Changes to a minibinder against a C-type lysozyme inhibitor domain-containing protein

The target was a C-type lysozyme inhibitor domain-containing protein from Alcaligenaceae.

Target sequence: MAKKLHLYPIAAVLAATALAGCAAPAQKPAGEGEQALRAKFVCEGGTTLDVTFRDEKAWVTLADGSVFVLPQRPAASGYWYSSGIHELRGKGNEATWGVGRMVPLNCRAE

Starting binder sequence: SEEEVERAVVRLLDKHFANHFERNGEEAVRSLFDLLKKQIASQFGISVEDVERIFKEWVERQKQ

Predicted starting complex, target first:
Amino acid sequence: MAKKLHLYPIAAVLAATALAGCAAPAQKPAGEGEQALRAKFVCEGGTTLDVTFRDEKAWVTLADGSVFVLPQRPAASGYWYSSGIHELRGKGNEATWGVGRMVPLNCRAE
Amino acid sequence: SEEEVERAVVRLLDKHFANHFERNGEEAVRSLFDLLKKQIASQFGISVEDVERIFKEWVERQKQ
Repeated sequence: MAKKLHLYPIAAVLAATALAGCAAPAQKPAGEGEQALRAKFVCEGGTTLDVTFRDEKAWVTLADGSVFVLPQRPAASGYWYSSGIHELRGKGNEATWGVGRMVPLNCRAE
Repeated sequence: SEEEVERAVVRLLDKHFANHFERNGEEAVRSLFDLLKKQIASQFGISVEDVERIFKEWVERQKQ
């Protein structure tokens, strides 16, 4: 039910006290939040990558807020995510961040 | 309980790694798991050693 009742303290403040007392619930067992897995990388030159792994993609967010969605690619070892222009490829905590034809940056997970 | 936590980790492994295993094999999934295992351990409040054990058992079940 909507909590727009802040406008109705008119009747009796005493009734609202029960609501205030209930406002500190230890949250529900299903409060594990989300099912996304995340990693953060620090790369050469100070570039940082905030990566979310979901739906067989890597969602890479840069410090400036840009977001790139990289589909997972076949890999014999390691992991490879690429949209063609942007690429995250690595093994364990070590990866490279590629942008177009630029020399890839070496990165490590924190 | 420990059993409830272990089942939850297995569900997370199924959700995030099963298709990766099927398409790319054990070595590839291990490499991605190594990136993520510390976060998984923290998320469930268990040791990385326990997550590692659960992952190894999970891999063996995928091969069946």

Every structure and outcome here came from computational prediction, and none was measured at the bench.

1. With the starting binder as the reference, the first design made the change A28->N in helix 2, where the alanine rested against target S77. Predicted target engagement was reduced. The asparagine hydrogen-bonded to the backbone of target G78, but binder R23 lost its salt bridge to target E56, and binder S31 lost a hydrogen bond to target G92. The larger side chain may have nudged the binder out of position.

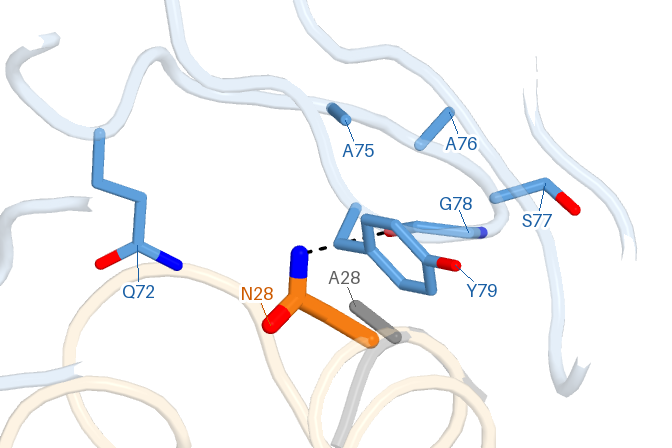
A28->N near target S77 and G78, with the old side chain in gray, the new one in orange and target residues in blue. Throughout, dashed lines are the polar contacts of just the one model drawn; the text follows the consensus of the predictions, so the two can differ.

2. Q39->V replaced a helix 2 glutamine that lay against target L37 and hydrogen-bonded to the backbone of target R38. My read of the prediction was a probable gain in affinity, and this became the reference. The valine only grazed target R38, and some packing against target E56 and S77 disappeared, so the contacts did not explain the gain.

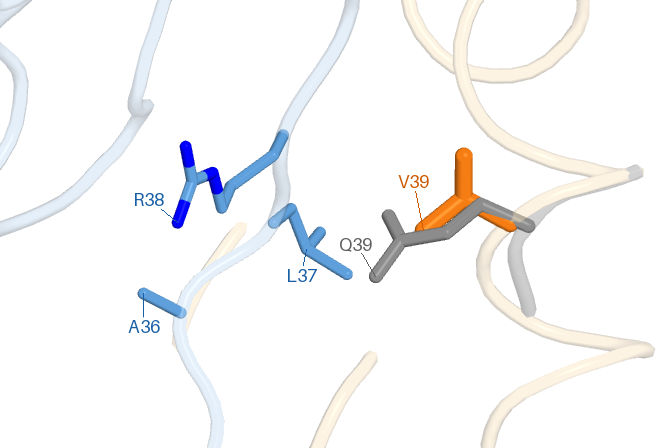
Q39->V beside target A36, L37 and R38.

3. Q43->S shortened a residue one turn further along helix 2, which had only brushed target A36 and L37. With this change the binder was predicted to bind about equally well, so the reference stood. The serine settled against target A36, as did binder V39, while binder H16 lost its hydrogen bond to the backbone of target Q35. These shifts may have cancelled out.

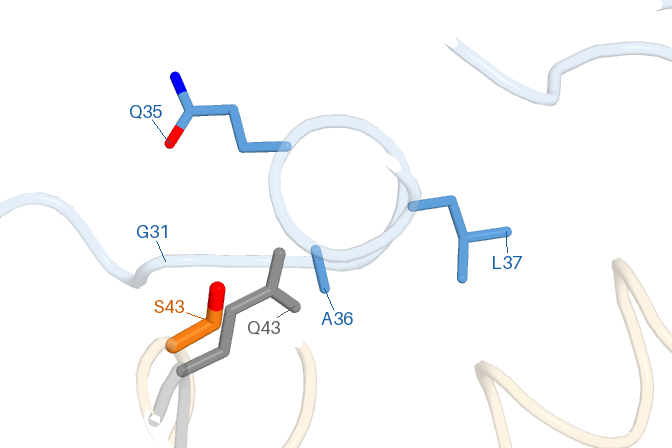
Q43->S with target Q35, A36 and L37.

4. L35->M changed the helix 2 leucine that sat among target A39, F41, F53, Y79 and G92. Here computed binding held steady, and the leucine was retained. Methionine reached the same residues except A39, with some contacts gained and others lost elsewhere. This largely aromatic pocket apparently accepted a flexible hydrophobic side chain of similar size.

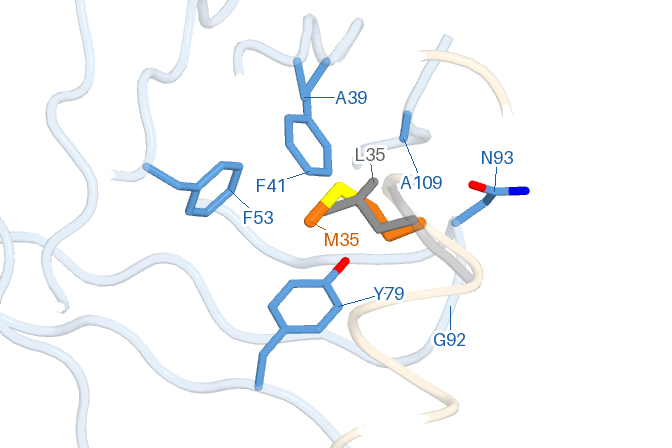
L35->M among target A39, F41, F53, Y79 and G92.

5. F17->A removed a helix 1 ring that leaned on target L37. The resulting binder was a much weaker predicted hit than the reference. Alanine made no lasting contact with the target, and binder H16 lost its hydrogen bond to target Q35. Besides covering L37, the ring may have braced the binder's helices and so positioned the neighbouring histidine.

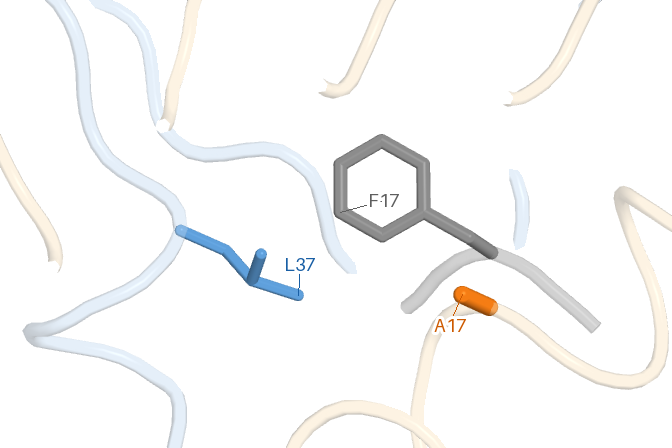
F17->A next to target L37.

6. L35->Y returned to the leucine in the pocket lined by target F41, F53 and Y79. Modelled target engagement fell sharply relative to the reference. The binder could not be placed reliably, which left no new contacts to interpret. I suspected that the rigid ring and polar hydroxyl did not fit a space that had accommodated leucine and methionine.

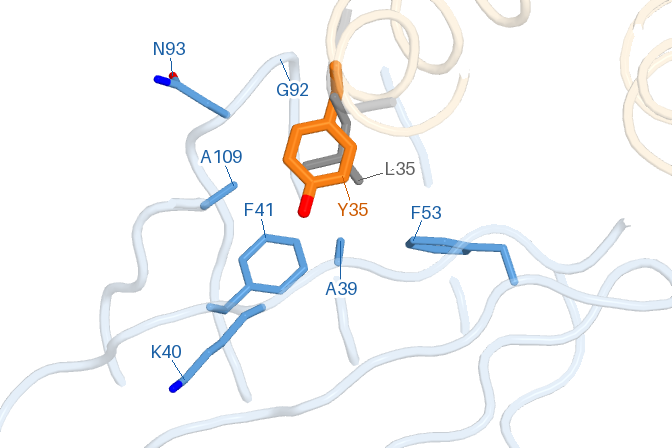
L35->Y with target A39, F41, F53 and G92.

7. Q43->R put a long, positively charged side chain in place of the glutamine that skimmed target A36 and L37. I read the computed result as a likely gain in affinity, and the design became the reference. Arginine hydrogen-bonded to the backbone of target A36, and binder L12 met target Q35, although binder F17 left target L37 and binder H20 lost its hydrogen bond to target Q72. Arginine's reach and hydrogen-bond donors probably suited the backbone carbonyls of this target loop.

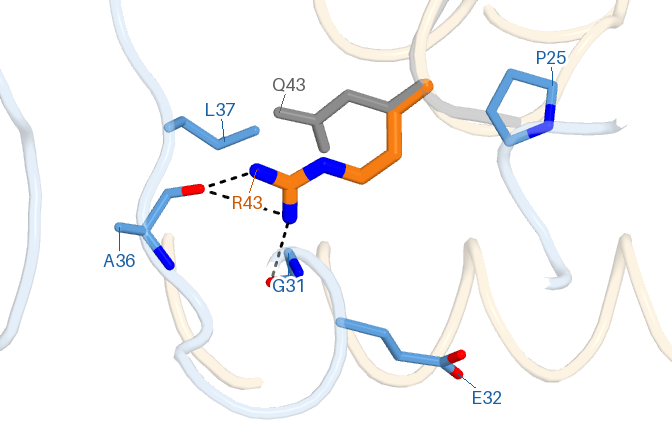
Q43->R near target E32, A36 and L37, with the previous binder superposed on the new pose.

8. R11->S and N24->T came together in helix 1. Binder R11 had no persistent target partner, while N24 lay against target P74 and A75 and hydrogen-bonded to the A75 backbone. The binder was expected to bind about as well with the pair as without, and neither was kept. Serine just reached target Q35, and threonine preserved the packing without the hydrogen bond. That bond looked dispensable, though the other change could have masked a cost.

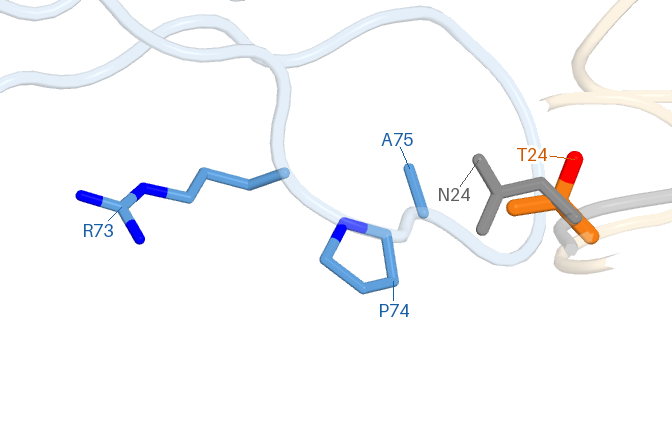
N24->T beside target R73, P74 and A75.

9. H16->F replaced the helix 1 histidine that hydrogen-bonded to the backbone of target Q35 and touched target A36, L37 and F53. This left predicted binding about level, and the histidine stayed. Phenylalanine lay against all of those residues and target R54 as well, but could not form the hydrogen bond. Broader packing plausibly made up for the lost polar contact.

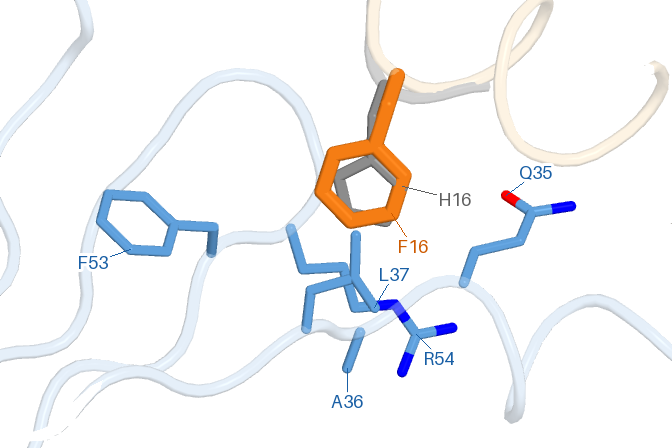
H16->F among target Q35, A36, L37, F53 and R54.

10. L36->I and R43->E were combined in helix 2, where the leucine contacted target L37 and F53 and the arginine bonded to the backbone of target A36. This binder was modelled as a far weaker hit than the reference. Isoleucine kept the same partners, and glutamate formed a salt bridge with target R38, but the hydrogen bonds to the target backbone at A36 and Q35 were gone. Losing the arginine's donors or introducing a β-branched residue could each have hurt, and the design did not separate them.

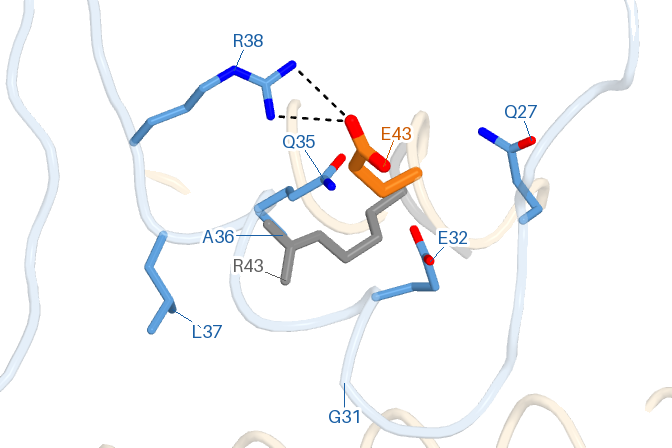
R43->E with target Q35, A36, L37 and R38.

11. S31->G in helix 2 was paired with E57->K in helix 3. The serine had touched target G78 and K91 and hydrogen-bonded to target G92 through both side chain and backbone, whereas the glutamate had no regular target contact. Here the changes raised predicted binding, and both entered the reference. Glycine kept the backbone bond to G92, binder H20 gained hydrogen bonds to target Q72 and G78, and the lysine found no stable partner. Glycine may have allowed a closer approach to the target loops, but a contribution from the charge reversal could not be excluded.

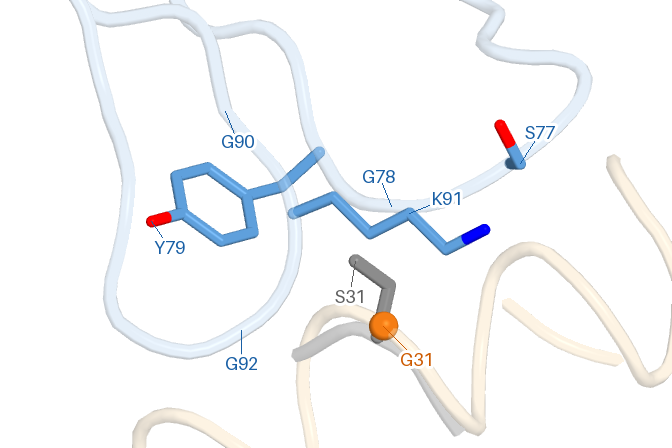
S31->G near target G78, K91 and G92.

12. A28->Y placed a large aromatic residue where the alanine met target S77. The predicted effect on target engagement was a large reduction. Tyrosine hydrogen-bonded to target Q72 and spread over target A75, G78 and Y79, while binder H20 lost its bonds to Q72 and G78. As with asparagine, the added bulk seemed to win contacts of its own by disturbing those of other binder residues.

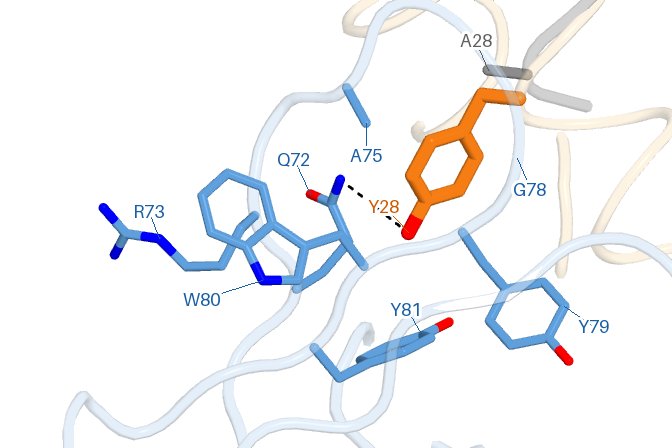
A28->Y among target Q72, A75, G78 and Y79.

13. K15->A and R23->Y removed positive charges from helix 1, where the lysine rested on target Q35 and the arginine formed a salt bridge with target E56. My reading of the prediction was that they probably made no real difference, and the reference stood. Alanine still touched Q35, while tyrosine had no consistent target contact. The salt bridge may have contributed little, as is common for ion pairs exposed to water.

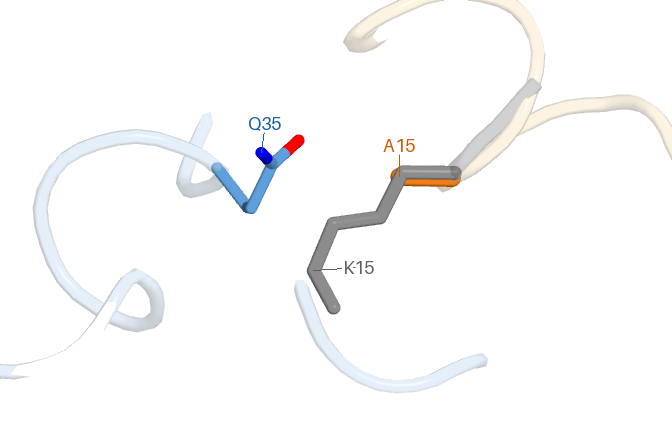
K15->A next to target Q35.

14. I40->V trimmed a helix 2 side chain that sat against target L37. With valine, the binder was expected to bind equally well, and the change was not carried forward. Valine still reached L37, and binder F17 regained its contact with that residue. A slightly smaller hydrophobic group appeared to be enough here.

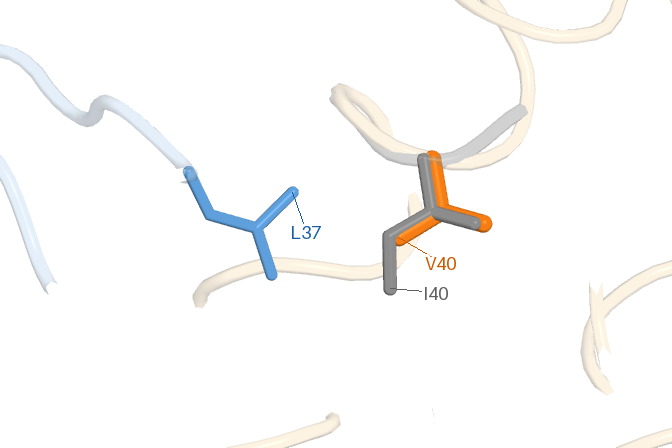
I40->V beside target L37.

15. A28->I swapped the alanine against target S77 for a branched hydrophobic residue. The binder came out as a far weaker predicted hit than the reference. Isoleucine contacted target A76 instead, binder H20 lost its bond to target G78, and binder N24 came away from target P74. Since polar, aromatic and aliphatic replacements had all done worse than alanine, size was the likeliest problem.

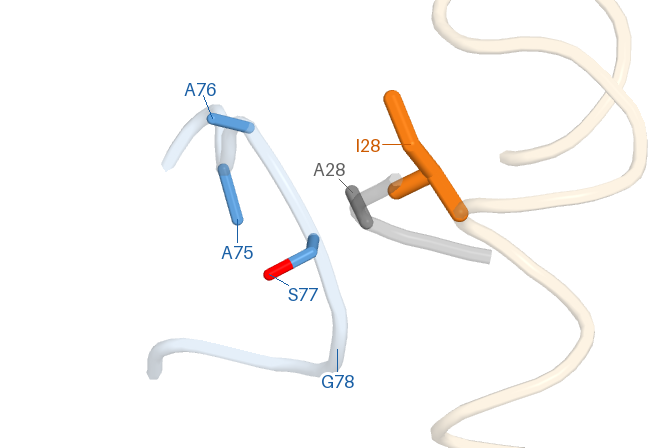
A28->I along target A75, A76, S77 and G78.

16. R23->K kept the positive charge of the helix 1 residue paired with target E56 but shortened its reach. Computed target engagement was comparable to that of the reference, which stayed in place. Lysine held no lasting contact with the target, and binder N19 also lost its hydrogen bond to E56. This again suggested that the polar contacts to E56 counted for little.

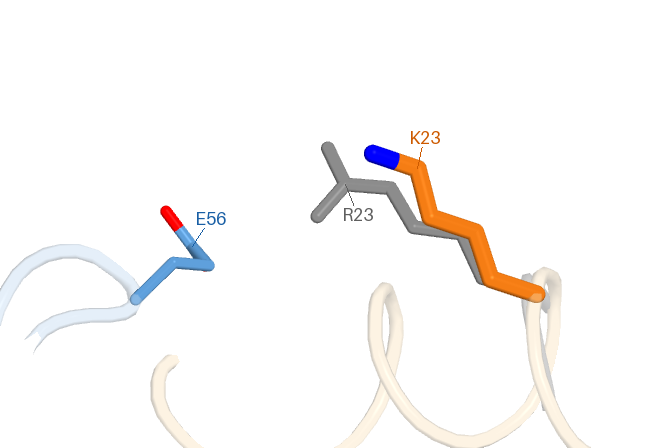
R23->K with target E56.

17. D34->P and L35->K changed adjacent residues in helix 2. The aspartate had lightly touched target G92 and N93, and the leucine occupied the pocket around target F41, F53 and Y79. I took the prediction to mean a probable large loss of affinity, and neither change was kept. No dependable bound arrangement emerged. Proline could have distorted the helix, and lysine would have brought a charge into a hydrophobic pocket, so either or both may have been responsible.

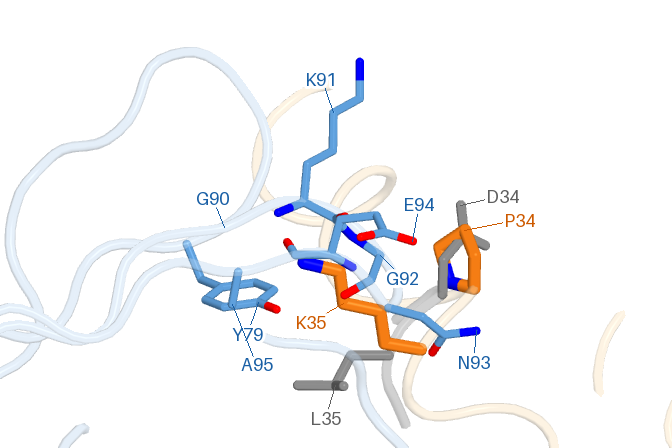
D34->P and L35->K near target Y79, G92 and N93, with the variant superposed on the earlier design's pose.

The best design overall was design 11, which carried Q39->V, Q43->R, S31->G and E57->K. It was predicted to bind far better than the starting binder, and its interface was modelled with confidence.

Final binder sequence: SEEEVERAVVRLLDKHFANHFERNGEEAVRGLFDLLKKVIASRFGISVEDVERIFKKWVERQKQ

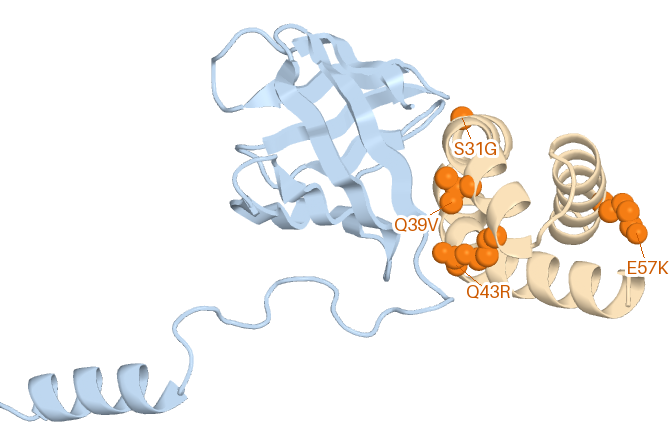
The whole final complex, with the target in pale blue, the binder in pale orange and the side chains that differ from the start as orange spheres.

Taken together, the predictions favored a hydrophobic face on helix 2, with leucine or methionine at binder position 35 in the pocket formed by target F41, F53 and Y79. Binder L32 covered target Y79, while binder L12, L36 and I40 gathered around target L37, with valine serving equally at 40. In helix 1, they favored keeping F17, despite its intermittent target contact, and accepted histidine or phenylalanine at 16.

Against the target loops, the predictions favored alanine at binder position 28 and glycine at 31, the latter tested only alongside K57. They also preferred arginine at 43, which bonded to the backbone of target E34 and A36 in the final model, and valine over glutamine at 39, for unclear reasons. Binder H20 and N24 supplied further hydrogen bonds, while the salt bridge from 23 appeared optional. The changes to avoid were a larger residue at 28, alanine at 17, tyrosine at 35, and the combinations of P34 with K35 and I36 with E43.